Fitting a nanobody to an Hpt domain

How does a protein grip a patch of helices where oily side chains lie among charged ones? It has to cover leucines and valines closely while leaving nearby glutamates and lysines with water or a polar partner. That is the problem posed by this site on an Hpt domain-containing protein from Tepidicaulis. Every structure and change in binding described here is computed, not measured.

Target sequence: MSEDNADEILARAHAAVAALKEGYRAQLVQDIETLRACLHALEGEQTDAEAPLQELFVTSHNVKGQAGTFGYDLITSISELLCEFLRAKPALSDDVVLIVRAHVDALSLLVDHDVEGNGGELGTEVVEKLKRLQEAA

Starting nanobody: QVQLQESGGGLVQAGGSLRLSCAASGSTISLYDMGWYRQAPGKLRELVAAILSSGKTDYADSVKGRFTISRDNAKNTVYLQMNSLKAEDTAVYYCNAILMSRLRLSFYWGQGTQVTVSS

The two are predicted to dock like this:
Amino acid sequence: MSEDNADEILARAHAAVAALKEGYRAQLVQDIETLRACLHALEGEQTDAEAPLQELFVTSHNVKGQAGTFGYDLITSISELLCEFLRAKPALSDDVVLIVRAHVDALSLLVDHDVEGNGGELGTEVVEKLKRLQEAA
Amino acid sequence: QVQLQESGGGLVQAGGSLRLSCAASGSTISLYDMGWYRQAPGKLRELVAAILSSGKTDYADSVKGRFTISRDNAKNTVYLQMNSLKAEDTAVYYCNAILMSRLRLSFYWGQGTQVTVSS
Repeated sequence: MSEDNADEILARAHAAVAALKEGYRAQLVQDIETLRACLHALEGEQTDAEAPLQELFVTSHNVKGQAGTFGYDLITSISELLCEFLRAKPALSDDVVLIVRAHVDALSLLVDHDVEGNGGELGTEVVEKLKRLQEAA
Repeated sequence: QVQLQESGGGLVQAGGSLRLSCAASGSTISLYDMGWYRQAPGKLRELVAAILSSGKTDYADSVKGRFTISRDNAKNTVYLQMNSLKAEDTAVYYCNAILMSRLRLSFYWGQGTQVTVSS
């Protein structure tokens, strides 16, 4: 195989890996948009929250499973908290909506800014604050 | 709402020093957890240093002993003193503020300031 052919094959492989990584990031962005849409539905004037709460649960579970693969450990931790909160099927209330908003807003900002890792003491404080919000409900 | 503005970035030779400032407006920062993040081209944004509202500080291992975060509540400003700078410290540095009030957790980011370390 000539050096020119080997260079072209390597360049294609690098492009394929970059496309896979960008596809996973795009999926995270799409999932955050889904979380926002569900949150918006909860904030509207409606008495049946079953569908948006179920979609929030499923989507937060998907975010958790994907985020750790790409070094988004803080996003993984926050999405797990949201997922576990929703697994308990809380009755709709103003407090539940505010708790969901806090988690979705945090996830949205971290994804929008490509924040990696667990955030050290700052990330620990964010996770602890979110846990306390859930406990206050 | 708090607005954050970073300053103090620039070009510096390896081994040199810079002091970054994050001036806040629209709210007082005494109840905020504050942090500095950095992002090099093609990389994710990583935590560099944090100062919690309690006064507790934290640093990434790569900057311990070289960088110092501090807060001046009277000037509503957070600082990052960067000493013994290395080429790998080259990045855009972002200030971040986090507040929990009642049932709301809010995040704020500045626009960033470029730090370039030449050898």

Residues are numbered sequentially along each chain, with no antibody numbering scheme. In the starting model, the binder's CDR3 loop lies against the target's helices, while its framework meets the target from His113 to Glu116. Each mutant is built from the best design so far, the incumbent, and compared with it.

1. What happens to binding if we make D33P, L52E and L105I? Prediction: it gets much weaker. In the incumbent, Asp33 in CDR1 forms a salt bridge with target Lys129, Leu52 in CDR2 rests on target Leu122, and Leu105 in CDR3 rests on target Leu130. The mutant has no reliable pose, so its contacts are unknown. Removing a charge pair and putting a carboxylate beside a leucine could both be costly.

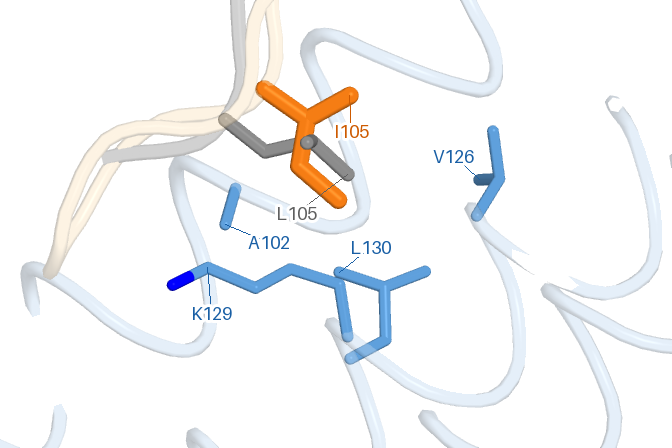
L105I near target Ala102, Val126, Lys129 and Leu130, with the old side chain gray, the new one orange and target residues blue. Only one of the repeated predictions is pictured each time, with dashes for its possible hydrogen bonds; the discussion ignores those that don't recur across predictions.

2. We need a binder at least as good as the incumbent. Does the mutant with D58N, N96L and L105T clear that bar? Prediction: no, it falls short. Asn58 in CDR2 keeps the aspartate's hydrogen bond to the backbone of target Glu121, and Leu96 in CDR3 only grazes the target. Smaller, more polar Thr105 leaves target Leu130 for Ala102, and binder Arg45 loses its hydrogen bond to the backbone of target His113. Either loss might contribute.

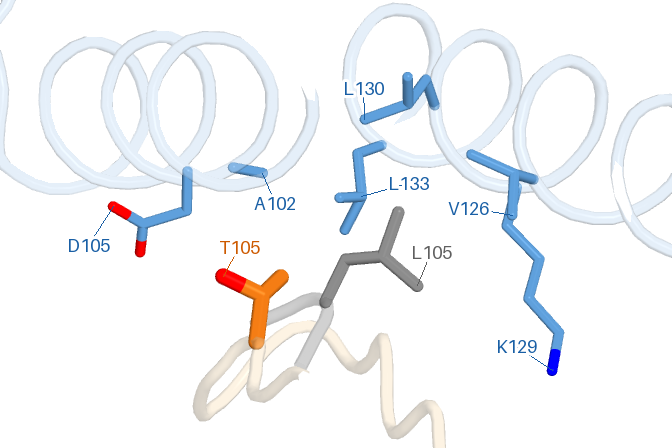
L105T among target Ala102, Asp105, Val126 and Leu130.

3. Do L52V and R104M weaken binding? Prediction: yes, they do. Methionine removes a CDR3 positive charge that sat near target Arg101, which looks sensible, but valine may be too short to cover target Leu122 as Leu52 did. Without a dependable pose, this remains a guess.

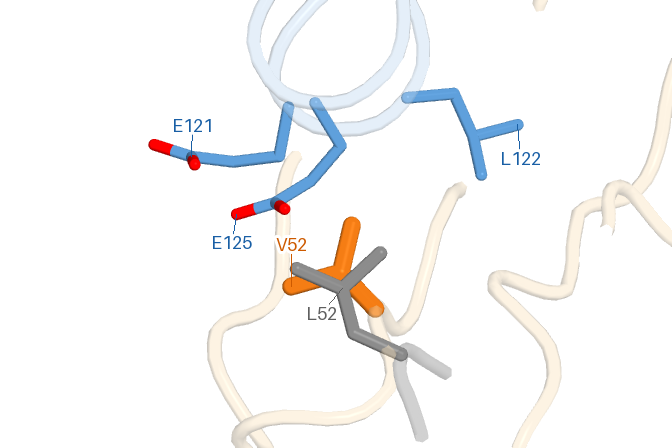
L52V beside target Glu121, Leu122 and Glu125.

4. What happens if we make R104N alone? Prediction: nothing really; binding is roughly unchanged, and the incumbent stays. Neutral Asn104 ends the like-charge encounter with target Arg101 and makes no lasting contact of its own. That repulsion apparently costs little, perhaps because water screens it.

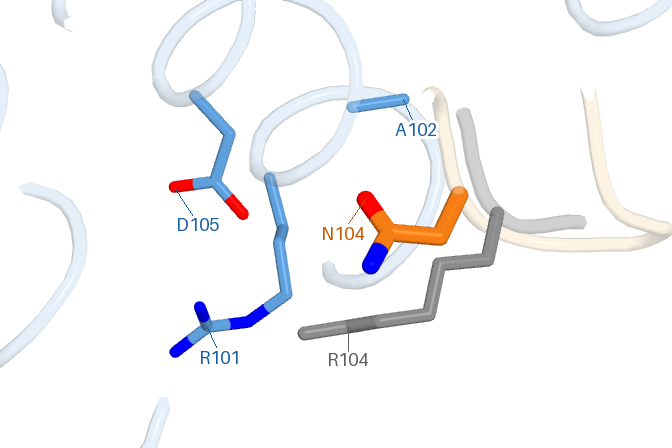
R104N near target Arg101, Ala102 and Asp105.

5. Can a mutant with A50G, L52V and I98V match the incumbent? Prediction: no, it binds less well. Ala50 and Leu52 in CDR2 and Ile98 in CDR3 all touch target Leu122, and Ile98 also reaches target Val126. Each substitution removes carbon from this cluster, plausibly leaving it loosely filled, though the model settles on no clear pose.

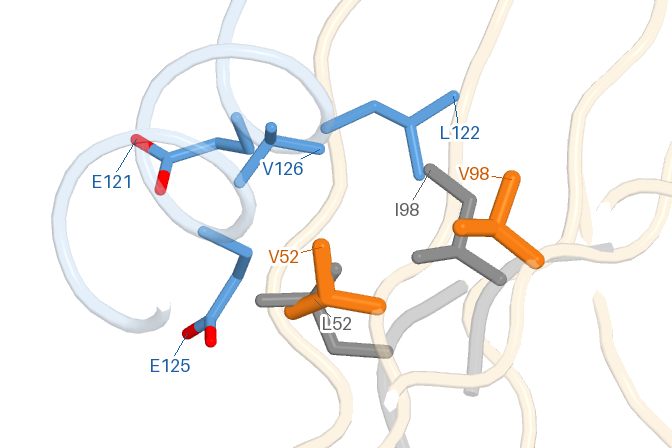
L52V and I98V around target Glu121, Leu122, Glu125 and Val126.

6. Do G35R, D58N and N96S weaken binding? Prediction: yes, severely. Gly35 in CDR1 makes no regular target contact, Asp58 hydrogen-bonds to target Glu121, and Asn96 just brushes target Leu122. The mutant cannot be placed with confidence. Exchanging glycine for long, charged arginine is the most drastic step and so the natural suspect.

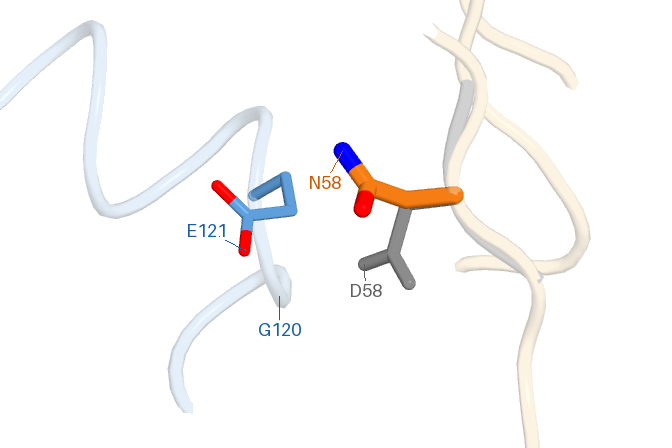
D58N beside target Gly120 and Glu121, with the mutant laid onto the incumbent's pose.

7. Where does binding go with D33G and L103F? Prediction: it gets weaker. Glycine cannot preserve the salt bridge from Asp33 to target Lys129. Phenylalanine puts a rigid ring where Leu103 in CDR3 fitted against target Leu98 and Leu133. No trustworthy pose emerges, and either substitution could be responsible.

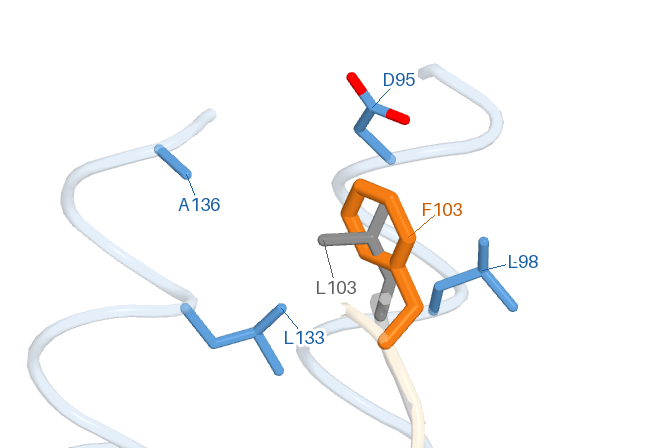
L103F among target Asp95, Leu98, Leu133 and Ala136.

8. Does the combination of K56N, D58Y and M100Y hold up against the incumbent? Prediction: no, it falls far short. In CDR2, Lys56 made a salt bridge with target Glu121 and Asp58 bonded to that residue's backbone. In CDR3, Met100 lay against target Lys129. Losing the charge pair while adding bulky rings may disrupt the fit, but the pose is too uncertain to tell.

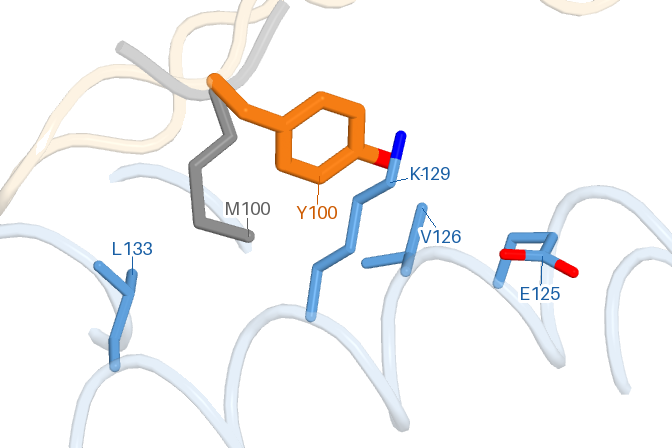
M100Y near target Glu125, Val126, Lys129 and Leu133.

9. Do R102G and F107W weaken binding? Prediction: no, they strengthen it, and this mutant becomes the incumbent. Both lie in CDR3. Position 102 only skims target Leu133, before and after. Trp107 keeps the phenylalanine's contacts with target Ala106, Leu109 and Val126 and adds Leu110, while binder Leu105 shifts from target Leu130 to Ala106. The larger ring seems to fill this hydrophobic hollow better, although the glycine may also contribute.

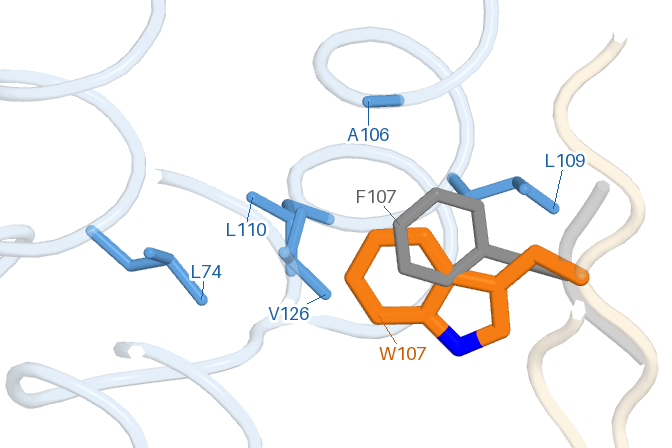
F107W among target Leu74, Ala106, Leu109, Leu110 and Val126.

10. What follows from D58H and L103F? Prediction: binding gets weaker. His58 still touches target Glu121 but lacks the hydrogen bond to its backbone. Phe103 stays on target Leu98 and Leu133, trading Asp95 for Ile99, and binder Leu52 slips off target Leu122. Both mutants carrying Phe103 have fared worse, yet neither tests it alone.

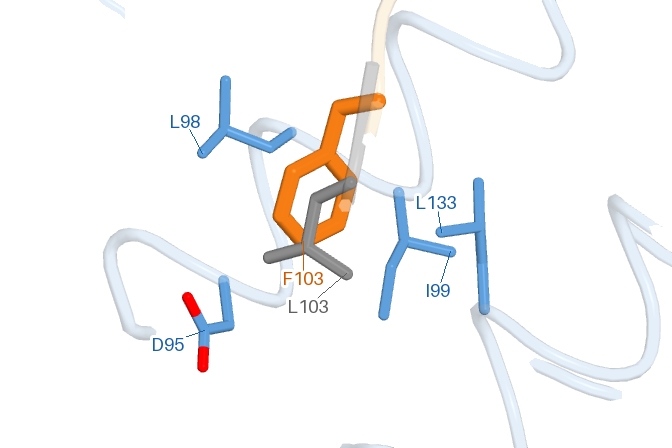
L103F among target Asp95, Leu98, Ile99 and Leu133.

11. Is the G35L mutant at least as good as the incumbent? Prediction: no, it is far worse. Gly35 now lies just within reach of target Leu122, and with leucine there the model finds no convincing pose. Oily arginine-sized bulk might seem a fair partner for a leucine, but there is probably no room for it, which would also fit the result with Arg35.

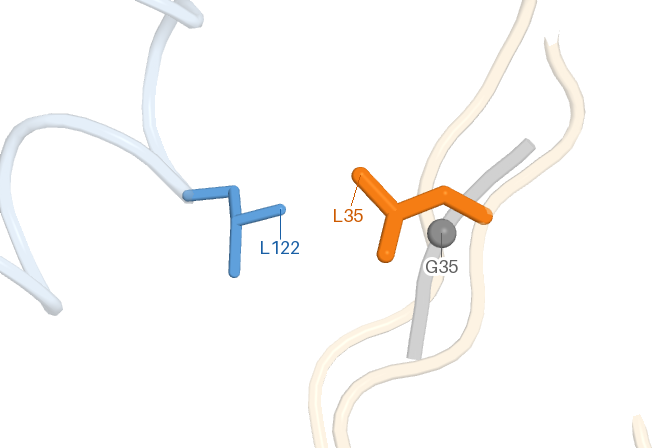
G35L beside target Leu122.

12. Does M100A weaken binding? Prediction: no, it strengthens it, giving a new incumbent. Met100 had come to touch target Lys129, Leu130 and Leu133, whereas Ala100 touches only Lys129. Binder Leu105 moves from target Ala106 to Lys129. The contacts do not readily explain the gain; perhaps a small side chain lets CDR3 settle more comfortably.

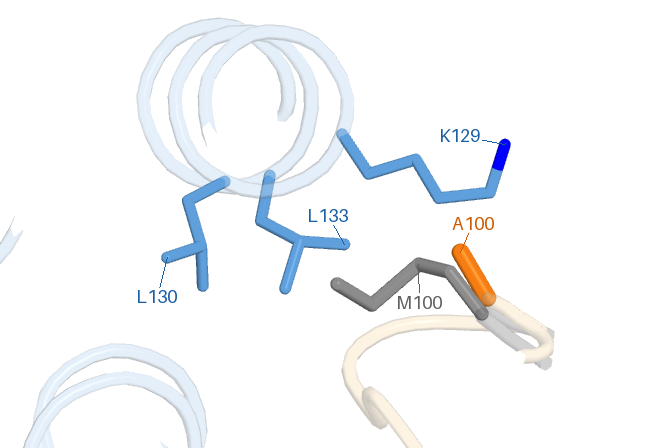
M100A beside target Lys129, Leu130 and Leu133.

13. How does binding respond to A50V, L52D and L103I? Prediction: it drops sharply, and no reliable pose is found. Leu52 lay on target Leu122 and Glu125, so aspartate would bring negative charge to an oily and acidic spot. Valine adds bulk where Ala50 grazed target Leu122, and isoleucine reshapes the side chain that met target Asp95 and Leu98. Their effects cannot be separated here.

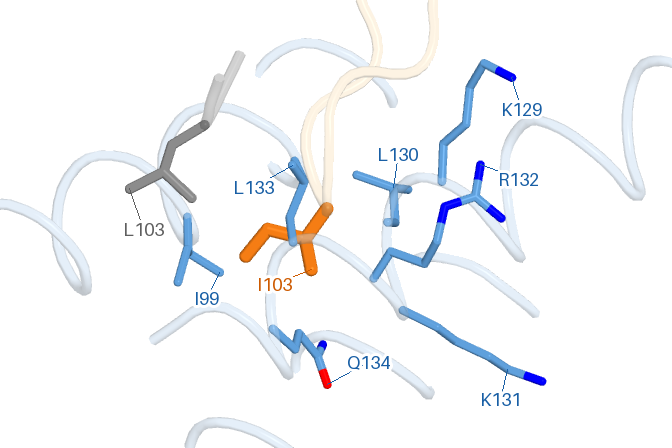
L103I near target Ile99, Lys129, Leu130 and Leu133, with the mutant laid onto the incumbent's pose.

14. Does the reversion W107F keep pace with the incumbent? Prediction: no, it falls far behind. Phe107 touches target Ala106, Leu109 and Val126 but loses the tryptophan's contact with Leu110. Added packing by binder Leu47 and Ala50 on target Leu122 does not compensate. This lone substitution shows that the model favors tryptophan here, probably for its longer reach.

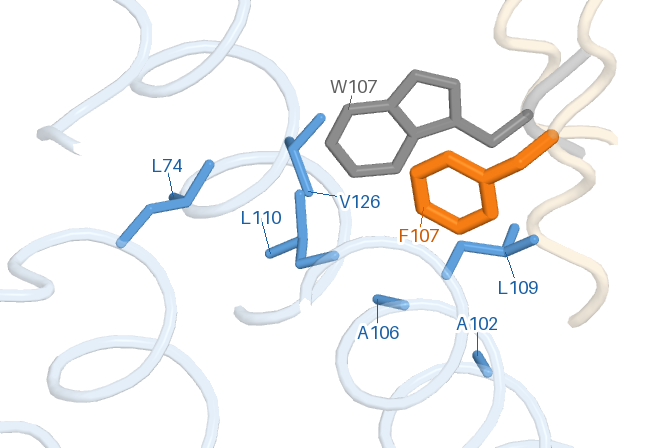
W107F among target Leu74, Ala106, Leu109, Leu110 and Val126.

15. Do D33Y and A100W weaken binding? Prediction: yes, greatly. Asp33 and Ala100 both meet target Lys129, the former through a salt bridge. The mutant removes that charge and brings in large rings at both positions. Its pose is unresolved, but crowding would be consistent with the preference for alanine over methionine at position 100.

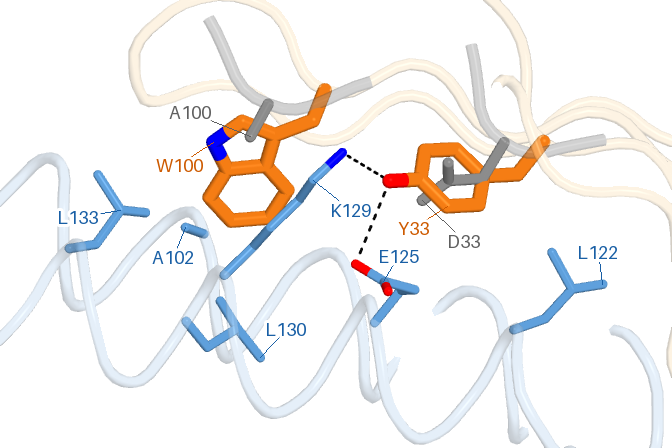
D33Y and A100W near target Leu122, Glu125, Lys129 and Leu133.

16. What happens with A50V by itself? Prediction: binding gets much weaker. Val50 presses on target Leu122, which alanine only brushed, but binder Leu52 loses its hold there. Binder Asp58 also loses its hydrogen bond to the backbone of target Glu121 and now sits near that residue's like charge. The branched side chain may act as a wedge, displacing its neighbors.

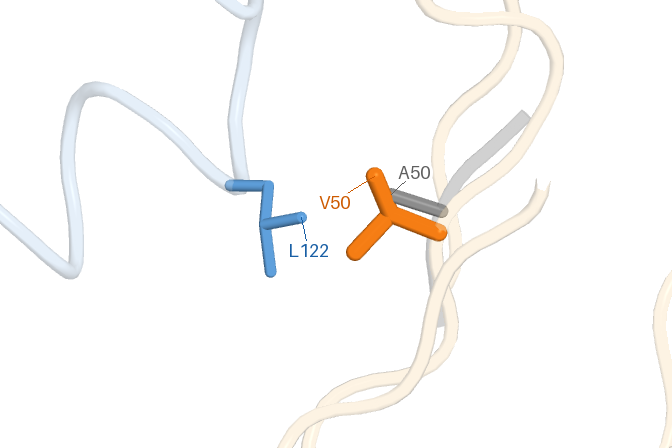
A50V beside target Leu122.

17. Does a mutant with D58N, N96S and S101E reach the incumbent's level? Prediction: yes, and surpasses it, so it takes over. Asn58 rests on target Glu121 without the backbone hydrogen bond, Ser96 still just skims target Leu122, and Glu101 in CDR3, like the serine before it, has no stable contact. The framework gains hydrogen bonds: Tyr37 to the backbone of target Gly119, Gln39 to target Asp114, and Arg45 to the backbone of target His113. Binder Leu52 and Lys56 lose their packing on target Leu122 and Glu121, respectively. Removing a negative charge beside Glu121 may help, but no substitution can be credited alone.

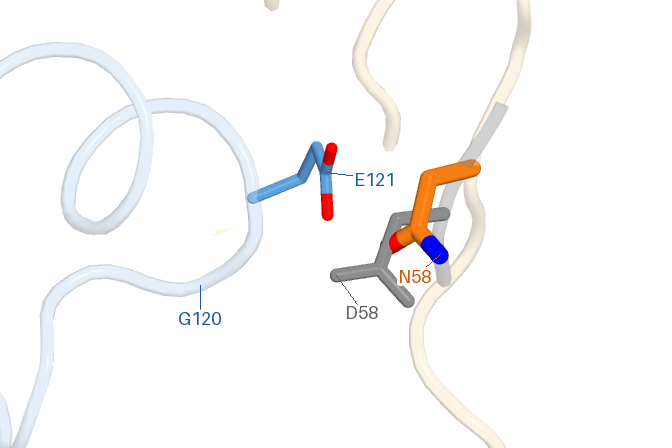
D58N beside target Gly120 and Glu121.

That mutant is the best design overall. It carries D58N, N96S, M100A, S101E, R102G and F107W, has a confidently modelled interface, and is predicted to bind far better than the starting nanobody.

Final nanobody: QVQLQESGGGLVQAGGSLRLSCAASGSTISLYDMGWYRQAPGKLRELVAAILSSGKTNYADSVKGRFTISRDNAKNTVYLQMNSLKAEDTAVYYCSAILAEGLRLSWYWGQGTQVTVSS

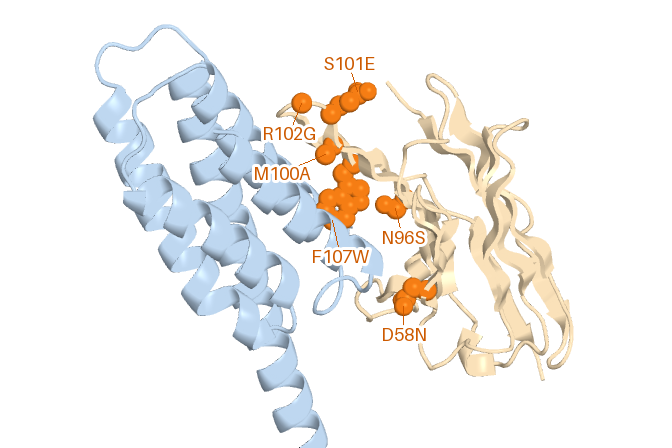
The whole final complex, with the target pale blue, the binder pale orange and side chains that differ from the start shown as orange spheres.

So what does this target want from a binder? The predictions most clearly favor tryptophan at position 107, reaching target Leu110 among Ala106, Leu109 and Val126, and a small alanine at position 100, beside target Lys129. The best model also keeps aliphatic Ile98, Leu103 and Leu105 against the helices and pairs Asp33 with target Lys129, although these positions changed only in combinations. Neutral Asn58 appears compatible with target Glu121, while position 104 accepts either arginine or asparagine.

The framework carries the rest of the modelled interface. Its Tyr37, Gln39 and Arg45 supply hydrogen bonds, Leu47 covers target Leu122, and Leu44 and Trp109 pack around the target's stretch from His113 to Glu116.

Around target Leu122, the predictions favor keeping Gly35 and Ala50 small and Leu52 hydrophobic. They argue against extra bulk at positions 35 and 50 and, less directly, against acids at 52, aromatic rings at 100 and giving up the salt bridge at 33.